Researcher: The target is a Bacillus 3-hydroxyacyl-ACP dehydratase of the FabZ family.

Target sequence: MTYHIEAVLPHRHPFLFITEVKKTVDSIKVEGAYQINHDNMYVININGEKQFPSVLVVESLAQLSAFAEESHDNADSQELVFLTGLQDMQFLKPIYAGDLVELKVEIIRRRRGLTLIEGTASVNGDIVVKGHIKTKSS

Starting nanobody, numbered sequentially along the chain: QVQLQESGGGLVQAGGSLRLSCAASGYSISGFDMGWYRQAPGKEREFVAAINIDGNTSYADSVKGRFTISRDNAKNTVYLQMNSLKPEDTAVYYCAAFSLFAIGTSYWGQGTQVTVSS

Backbone model:
Amino acid sequence: MTYHIEAVLPHRHPFLFITEVKKTVDSIKVEGAYQINHDNMYVININGEKQFPSVLVVESLAQLSAFAEESHDNADSQELVFLTGLQDMQFLKPIYAGDLVELKVEIIRRRRGLTLIEGTASVNGDIVVKGHIKTKSS
Amino acid sequence: QVQLQESGGGLVQAGGSLRLSCAASGYSISGFDMGWYRQAPGKEREFVAAINIDGNTSYADSVKGRFTISRDNAKNTVYLQMNSLKPEDTAVYYCAAFSLFAIGTSYWGQGTQVTVSS
């Protein structure tokens, strides 16, 4: 099933950090992708290499988590959802302009508007970011 | 709550210039990524220009080299300088604010009409 991302998230290009939502599994796991174009406004030069700051992949994972079917609020929620913390977050490899970032999230715990999400991001099969993301709905 | 109000639209001859302003109230724009979007009659709203909180910019290919986005956080205002205007630039122009790491948050103005005559 193809998701209409703009129906779920208020973010728009170029502030939308997911390009595709590929599938959901058990209503708690979501897979997607973010294509980093060479002219992406967040790409910076580090020692002659055009890199995408890997901390922004945390935003990609958080945006993707909005597509998990937890209870009933995720797909059409009018709730504001804030990223409130990171746990055991590892930034393992650089990410470059042109990379296709494969994203996976899983809802680990949801309680009283607090959500713990396990996330991974990979490029060419290598994990580049992994850890847990804490969000709070208002 | 952030409220955005566009101004500076109007009628201009092809080749001319306009400067759009987007005044924000309610909250400081210093924490928001800001963008300009436009919608011509019978078409979908499309991206024009963006400026993030660090001042980095991005432009649609159709406006690169002609349009310049800027922000003045002290005046709580975002600008779009539009030069070398073409009839194809005719549209309602919308200002929008987006907060990273606040999923589900966006704010839009009501739009200002720009009409470019040949």
């Amino acid at each position: 099933m193809t998701y209409h991302i703009e129906a779920v998230l208020p973010h728009r290009h170029p502030f939308l950090f997911i390009t595709e939502v590929k599938k959901t599994v058990d209503s708690i796991k979501v897979e997607g992708a973010y294509q980093i174009n060479h002219d992406n406004m967040y790409v910076i030069n580090i020692n002659g290499e055009k890199q995408f700051p890997s901390v922004l992949v945390v935003e990609s994972l958080a945006q993707l988590s909005a597509f998990a079917e937890e209870s009933h609020d995720n797909a059409d929620s009018q709730e504001l959802v804030f990223l409130t913390g990171l746990q055991d977050m590892q930034f393992l490899k650089p990410i470059y302009a042109g990379d296709l970032v494969e994203l996976k999230v899983e809802i680990i715990r949801r309680r009283r508007g607090l959500t713990l999400i396990e996330g991974t991001a990979s490029v060419n099969g290598d994990i580049v970011v992994k850890g847990h993301i804490k969000t709070k709905s208002s | 709550q952030v409220q955005l109000q566009e101004s500076g639209g109007g009628l201009v001859q092809a080749g001319g210039s306009l400067r759009l302003s987007c005044a924000a109230s309610g909250y400081s724009i210093s924490g928001f990524d800001m963008g300009w979007y436009r919608q011509a009659p019978g078409k979908e709203r499309e991206f024009v220009a963006a400026i993030n909180i660090d001042g980095n910019t991005s432009y649609a290919d159709s406006v690169k080299g002609r349009f310049t986005i800027s922000r003045d956080n002290a005046k709580n205002t975002v600008y779009l300088q539009m030069n070398s205007l073409k009839p194809e630039d005719t549209a309602v122009y919308y200002c929008a604010a987006f907060s990273l790491f606040a999923i589900g948050t966006s704010y839009w103005g009501q739009g200002t009409q720009v009409t470019v005559s040949s």

All structures and binding effects here are computed rather than measured.

The first trial puts alanine in place of the binder's Asp33, a CDR1 residue that lies against the target's Phe15 and hydrogen-bonds to its Tyr42. Would this variant beat the starting design at binding?

Modeller: Probably not; it is predicted to fall short, and no reliable bound structure emerges. Alanine cannot form that hydrogen bond, which likely helps position the binder. Asp33 stays.

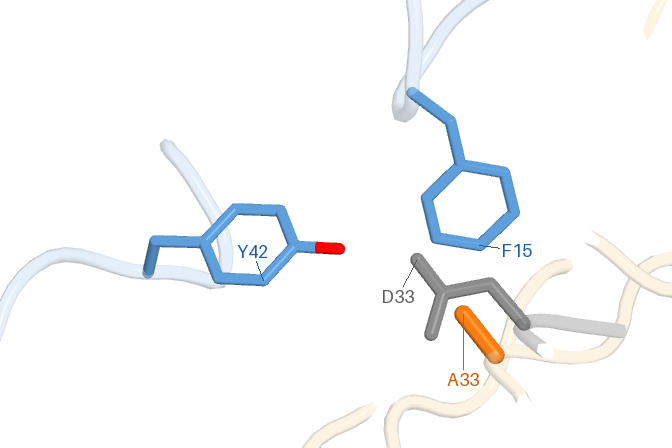
Alanine replacing Asp33 near target Phe15 and Tyr42, with the old side chain gray, the new one orange and target residues blue. Each close-up shows one of several predicted models, with close polar atoms joined by dashes; only those that persist from model to model count as bonds in the text.

Researcher: In CDR3, Ile103 touches the target's Ala62 and Val81 and makes a backbone hydrogen bond with Val81. Does serine in its place disrupt association?

Modeller: No, predicted association is essentially unaffected. Serine gives up the packing but keeps the backbone bond, suggesting that the side chain matters little here. The starting design remains the running best.

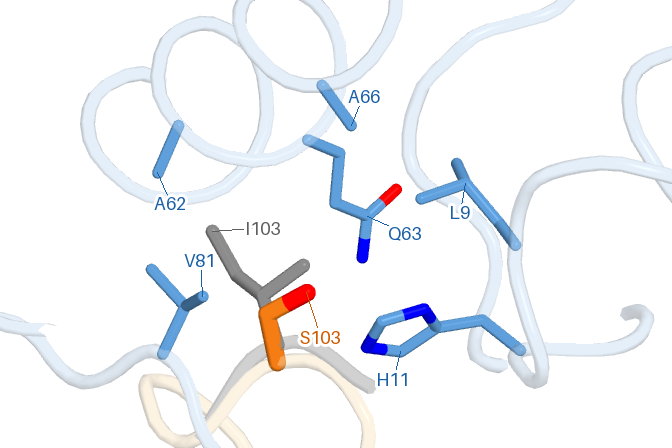
Serine replacing Ile103, near target Ala62 and Val81.

Researcher: Now that serine comes with arginine in place of Ser99, which has no steady contact, and leucine in place of Phe101, which touches and hydrogen-bonds to the target's Glu59 and Leu83. Does binding go down?

Modeller: No, predicted binding goes up, making this the running best. Leu101 loses the backbone bond to Leu83 but adds the target's Leu56 and Val58, while Arg99 finds no steady partner and Ser103 only grazes the surface. Leucine may fit that hydrophobic helix well, though its effect is not isolated.

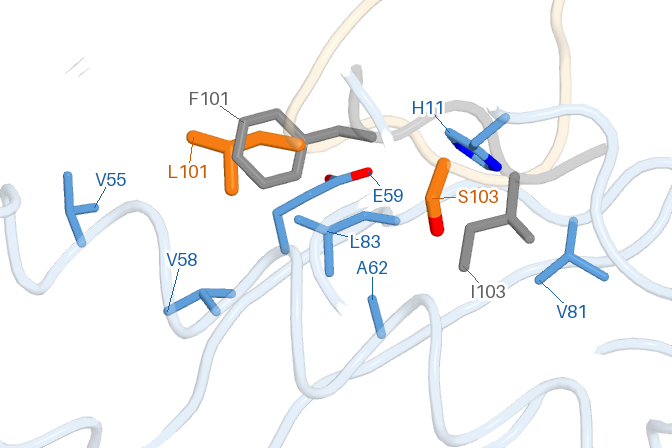
Leucine replacing Phe101 and serine replacing Ile103, near target Val58, Glu59, Val81 and Leu83.

Researcher: The binder's Thr105 only brushes the target's Leu80, Val81 and Phe82. Would glutamine in its place beat the running best?

Modeller: Probably not; they are predicted to be even. Glutamine reaches Leu80, but this peripheral contact seems to add little. Thr105 stays.

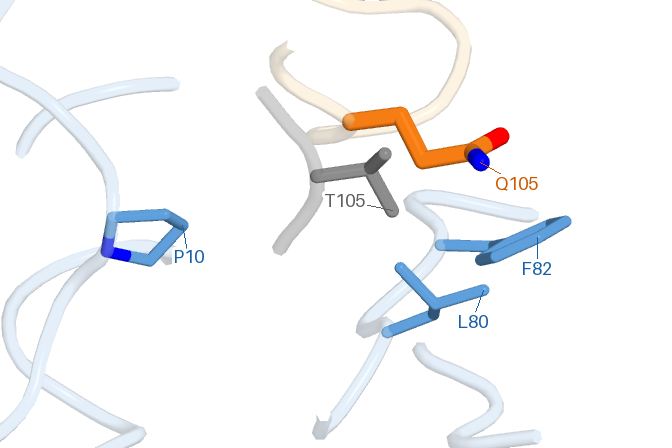
Glutamine replacing Thr105, near target Leu80 and Phe82.

Researcher: Take aspartate in place of Ser58, glycine in place of Thr105 and phenylalanine in place of Leu101. Ser58 touches the target's Met41, and Leu101 its Leu56, Val58, Glu59 and Leu83. Is association disrupted?

Modeller: No, modelled association is about the same, so none is kept. Asp58 still meets Met41, Gly105 makes little contact, and Phe101 trades Leu56 for a backbone bond with Leu83. Gains and losses may cancel.

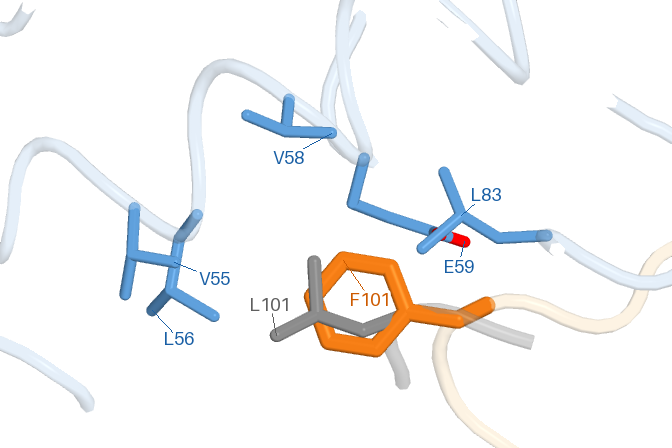
Phenylalanine replacing Leu101, near target Leu56, Val58, Glu59 and Leu83.

Researcher: The binder's Gly104 makes a backbone hydrogen bond with the target's Val81. With leucine in its place, does binding go down?

Modeller: No, predicted binding rises greatly, and this becomes the running best. Leucine keeps the bond and settles against the target's His11, Ala62, Gln63, Val81 and Leu83. It probably fills space that glycine leaves empty, burying hydrophobic surface.

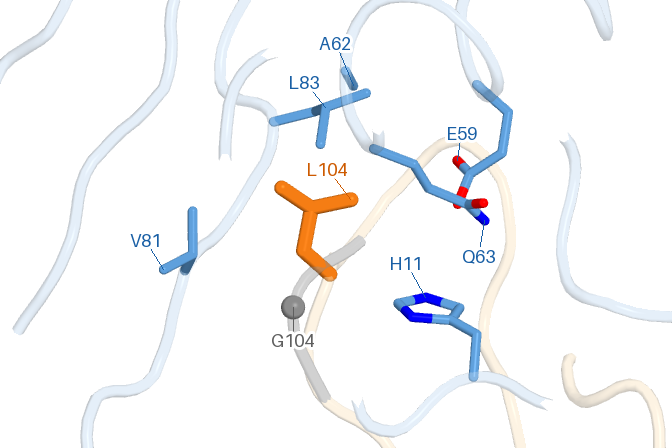
Leucine replacing Gly104, among target His11, Ala62, Gln63, Val81 and Leu83.

Researcher: Next come threonine in place of Leu100, phenylalanine in place of Leu101 and lysine in place of Ser106. On the target, Leu100 touches Phe15, Phe17, Tyr42 and Glu59; Leu101 now touches Val55, Leu56, Val58 and Glu59; and Ser106 touches Pro10. Would this beat the running best?

Modeller: Probably not; it is predicted to fall far short and is dropped. Thr100 retains only Glu59, Phe101 leaves Val55, Leu56 and Val58, and Lys106 leaves Pro10. The binder's Asp33 also loses its bond to Tyr42. Reduced hydrophobic packing is a plausible cause, but no single replacement can be blamed.

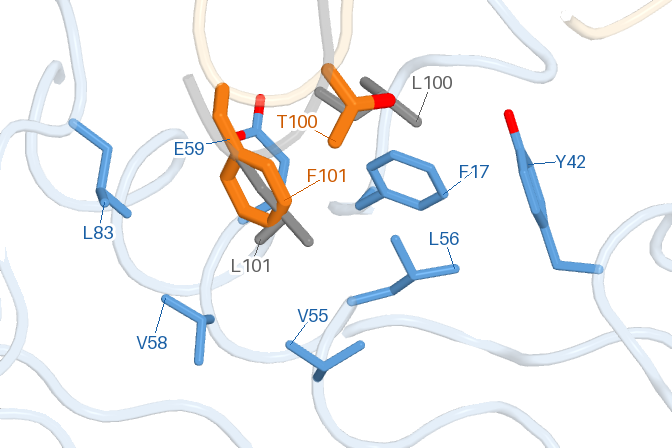
Threonine replacing Leu100 and phenylalanine replacing Leu101, near target Phe17, Tyr42, Leu56 and Glu59.

Researcher: Does isoleucine alone in place of Leu100, beside those three target rings and Glu59, disrupt association?

Modeller: No, predicted association holds about level. Isoleucine keeps Phe17 and Glu59 while losing Phe15 and Tyr42, so a hydrophobic side chain of this size seems sufficient. Leu100 stays.

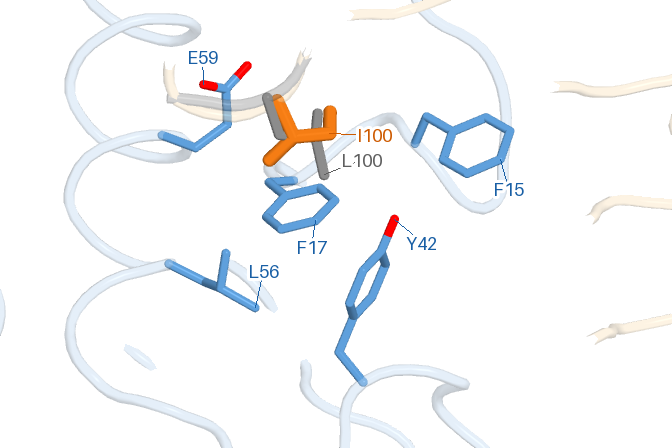
Isoleucine replacing Leu100, near target Phe15, Phe17, Tyr42 and Glu59.

Researcher: Consider serine in place of Asn56, a CDR2 residue skimming the target's Met41, with phenylalanine in place of Leu101 against the target's helix. Does binding go down?

Modeller: Yes, predicted binding drops sharply, so neither is kept. Ser56 still skims Met41 and Phe101 loses Val58, while the binder's Ala50 and Asn52 lose Met41 and Tyr42 respectively. These modest changes hardly explain the drop. Phenylalanine is tolerated in the earlier Gly104 designs, so it might crowd a loop carrying Leu104, but Ser56 could also be responsible.

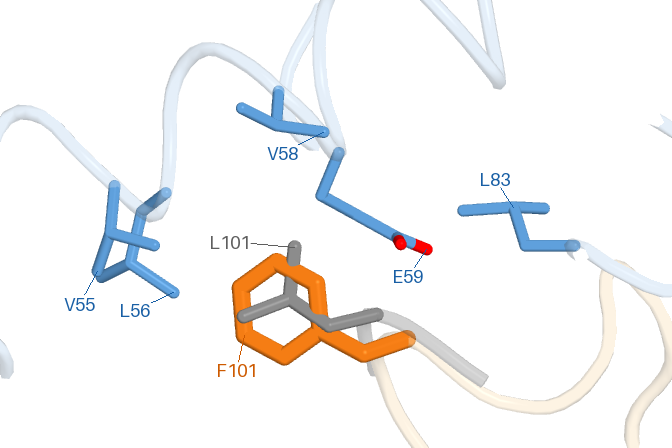
Phenylalanine replacing Leu101, near target Val55, Leu56, Val58 and Glu59.

Researcher: In CDR2, Ala50 rests against the target's Pro14, Phe15 and Met41, and Thr57 grazes Met41. Would isoleucine in place of Ala50 plus serine in place of Thr57 beat the running best?

Modeller: Probably not; predicted binding is far poorer, with no dependable bound arrangement. Isoleucine may be too bulky for alanine's snug site, although the two replacements are not separated. Both are dropped.

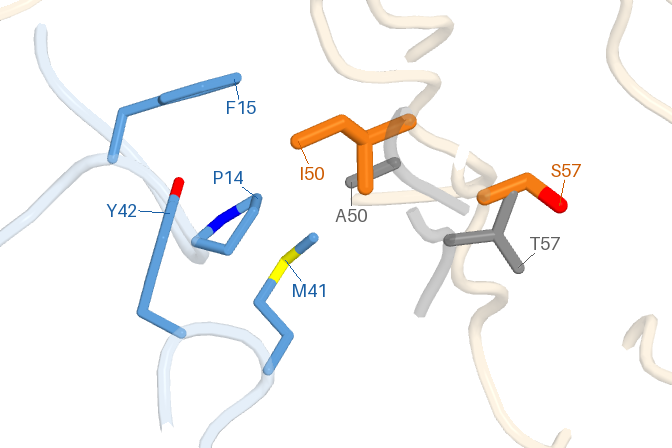
Isoleucine replacing Ala50 and serine replacing Thr57, near target Pro14, Phe15 and Met41.

Researcher: The binder's Ala102 makes a backbone hydrogen bond with the target's Leu83. Does glutamate in its place disrupt association?

Modeller: No, association is expected to be much the same. The bond survives and glutamate adds no contact, so the position seems to work through its backbone. Ala102 stays.

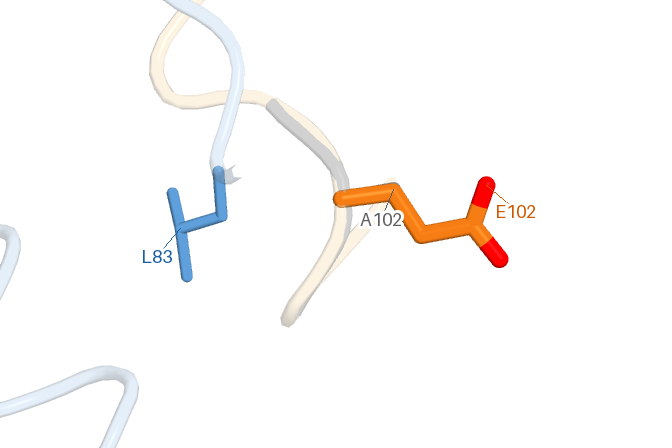
Glutamate replacing Ala102, beside target Leu83.

Researcher: Now take arginine in place of Asn52, which touches the target's Met41 and Tyr42, and isoleucine in place of Phe98, which touches its His11 and Phe15. Does binding go down?

Modeller: No, predicted binding goes up, and both enter the running best. Each keeps those contacts, while Arg52 and the binder's Asn56 gain hydrogen bonds to the Met41 backbone. Firmer anchoring of CDR2 may explain the gain, but Ile98 could contribute too.

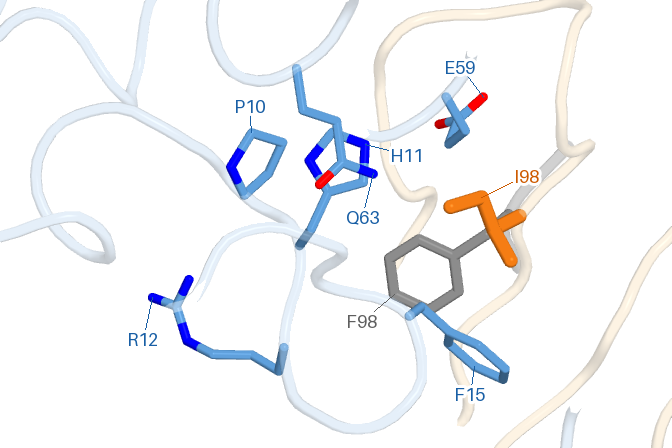
Isoleucine replacing Phe98, near target His11 and Phe15.

Researcher: Would tyrosine in place of Ala50, against the target's Pro14, Phe15 and Met41, plus phenylalanine in place of Thr105, lightly touching its Pro10, His11 and Leu80, beat the running best?

Modeller: Probably not; it is predicted to fall far short, and the complex cannot be placed with confidence. As with isoleucine, this suggests little room at position 50, though Phe105 may share the blame. Neither is kept.

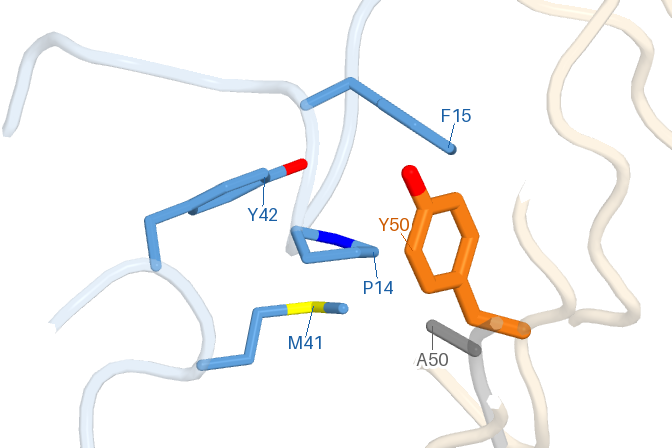
Tyrosine replacing Ala50, near target Pro14, Phe15, Met41 and Tyr42.

Researcher: The binder's Arg52 lies along the target's Met41 and Tyr42 and bonds to the Met41 backbone. Does glutamate in its place disrupt association?

Modeller: Yes, predicted association is severely disrupted, leaving no trustworthy structure. Arginine and asparagine can both donate hydrogen bonds, whereas glutamate cannot and would likely put a negative charge near a backbone carbonyl. Arg52 stays.

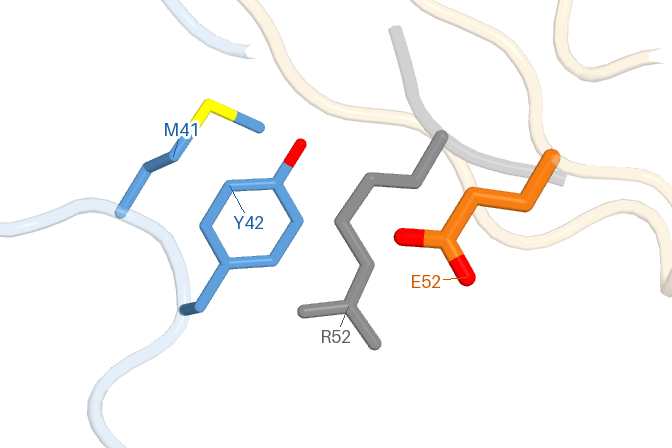
Glutamate replacing Arg52, near target Met41 and Tyr42.

Researcher: Asn56 also bonds to the target's Met41 backbone, and Ser58 touches that residue. With aspartate in place of Asn56 and threonine in place of Ser58, does binding go down?

Modeller: Yes, predicted binding falls, so both are dropped. Thr58 keeps its contact, but Asp56 loses the hydrogen bond. Removing asparagine's donor group is a likely cause, though not an isolated one.

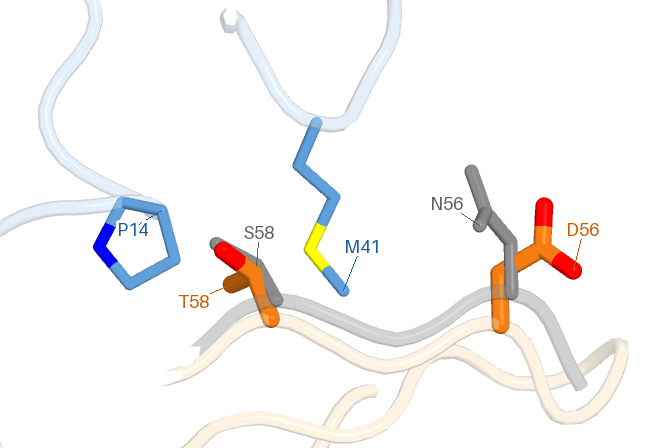
Aspartate replacing Asn56 and threonine replacing Ser58, near target Pro14 and Met41.

Researcher: Take leucine in place of Gly35, lysine in place of Leu101 and glutamine in place of Leu104. Gly35 brushes the target's Phe15, Leu101 covers its Val55, Leu56, Val58 and Glu59, and Leu104 touches its Ala62 and Val81. Would this beat the running best?

Modeller: Probably not; it is predicted to be far worse, with no credible bound structure. Lysine and glutamine bring polar groups to largely hydrophobic sites, and Leu35 may crowd Phe15. Their shares are unknown, and none is kept.

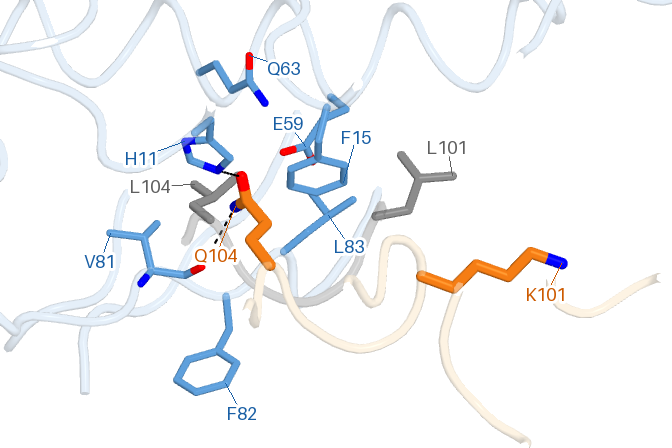
Lysine replacing Leu101 and glutamine replacing Leu104, near target His11, Glu59, Val81 and Leu83.

Researcher: Which design is best overall?

Modeller: The one carrying Arg52, Ile98, Arg99, Leu101, Ser103 and Leu104. Its modelled interface is confident, and it is predicted to bind far better than the start.

Final sequence: QVQLQESGGGLVQAGGSLRLSCAASGYSISGFDMGWYRQAPGKEREFVAAIRIDGNTSYADSVKGRFTISRDNAKNTVYLQMNSLKPEDTAVYYCAAIRLLASLTSYWGQGTQVTVSS

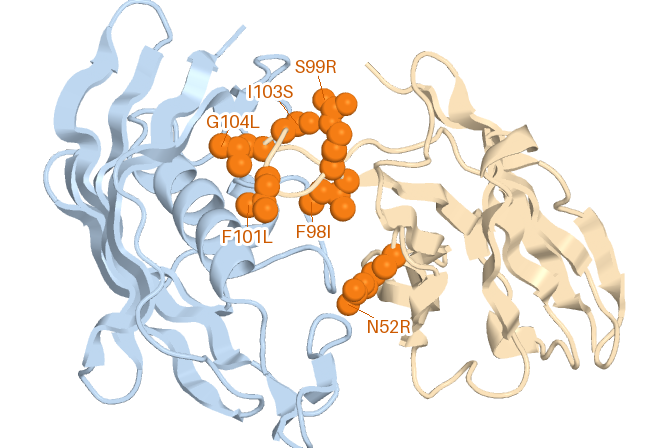
The whole final complex, with the target pale blue, the binder pale orange and side chains that differ from the start as orange spheres.

Researcher: What does this target want from a binder?

Modeller: The predictions favor hydrophobic, aliphatic side chains in CDR3. The clearest case is Leu104 against the target's Ala62 and Val81. Leu101 covers the target's helix at Val55, Leu56, Val58 and Glu59, and leucine or isoleucine suits position 100 beside its Phe17. Backbone bonds from binder positions 102 and 104 hold the target's Leu83 and Val81, while the side chains at 102, 103 and 105 allow some variation.

Elsewhere, the predictions favor Asp33 bonding to the target's Tyr42, hydrogen-bond donors at 52 and 56 facing its Met41 backbone, and a small residue at 50. Ile98 and the framework's Tyr37, Phe47 and Trp108, the last three never varied, line the target's loop from Pro10 to Phe15.

They argue against alanine at 33 and glutamate at 52. Less certainly, since these replacements come in combinations, they argue against bulk at 35 or 50, aspartate at 56, polar side chains at 100, 101 or 104, and phenylalanine at 101 alongside Leu104.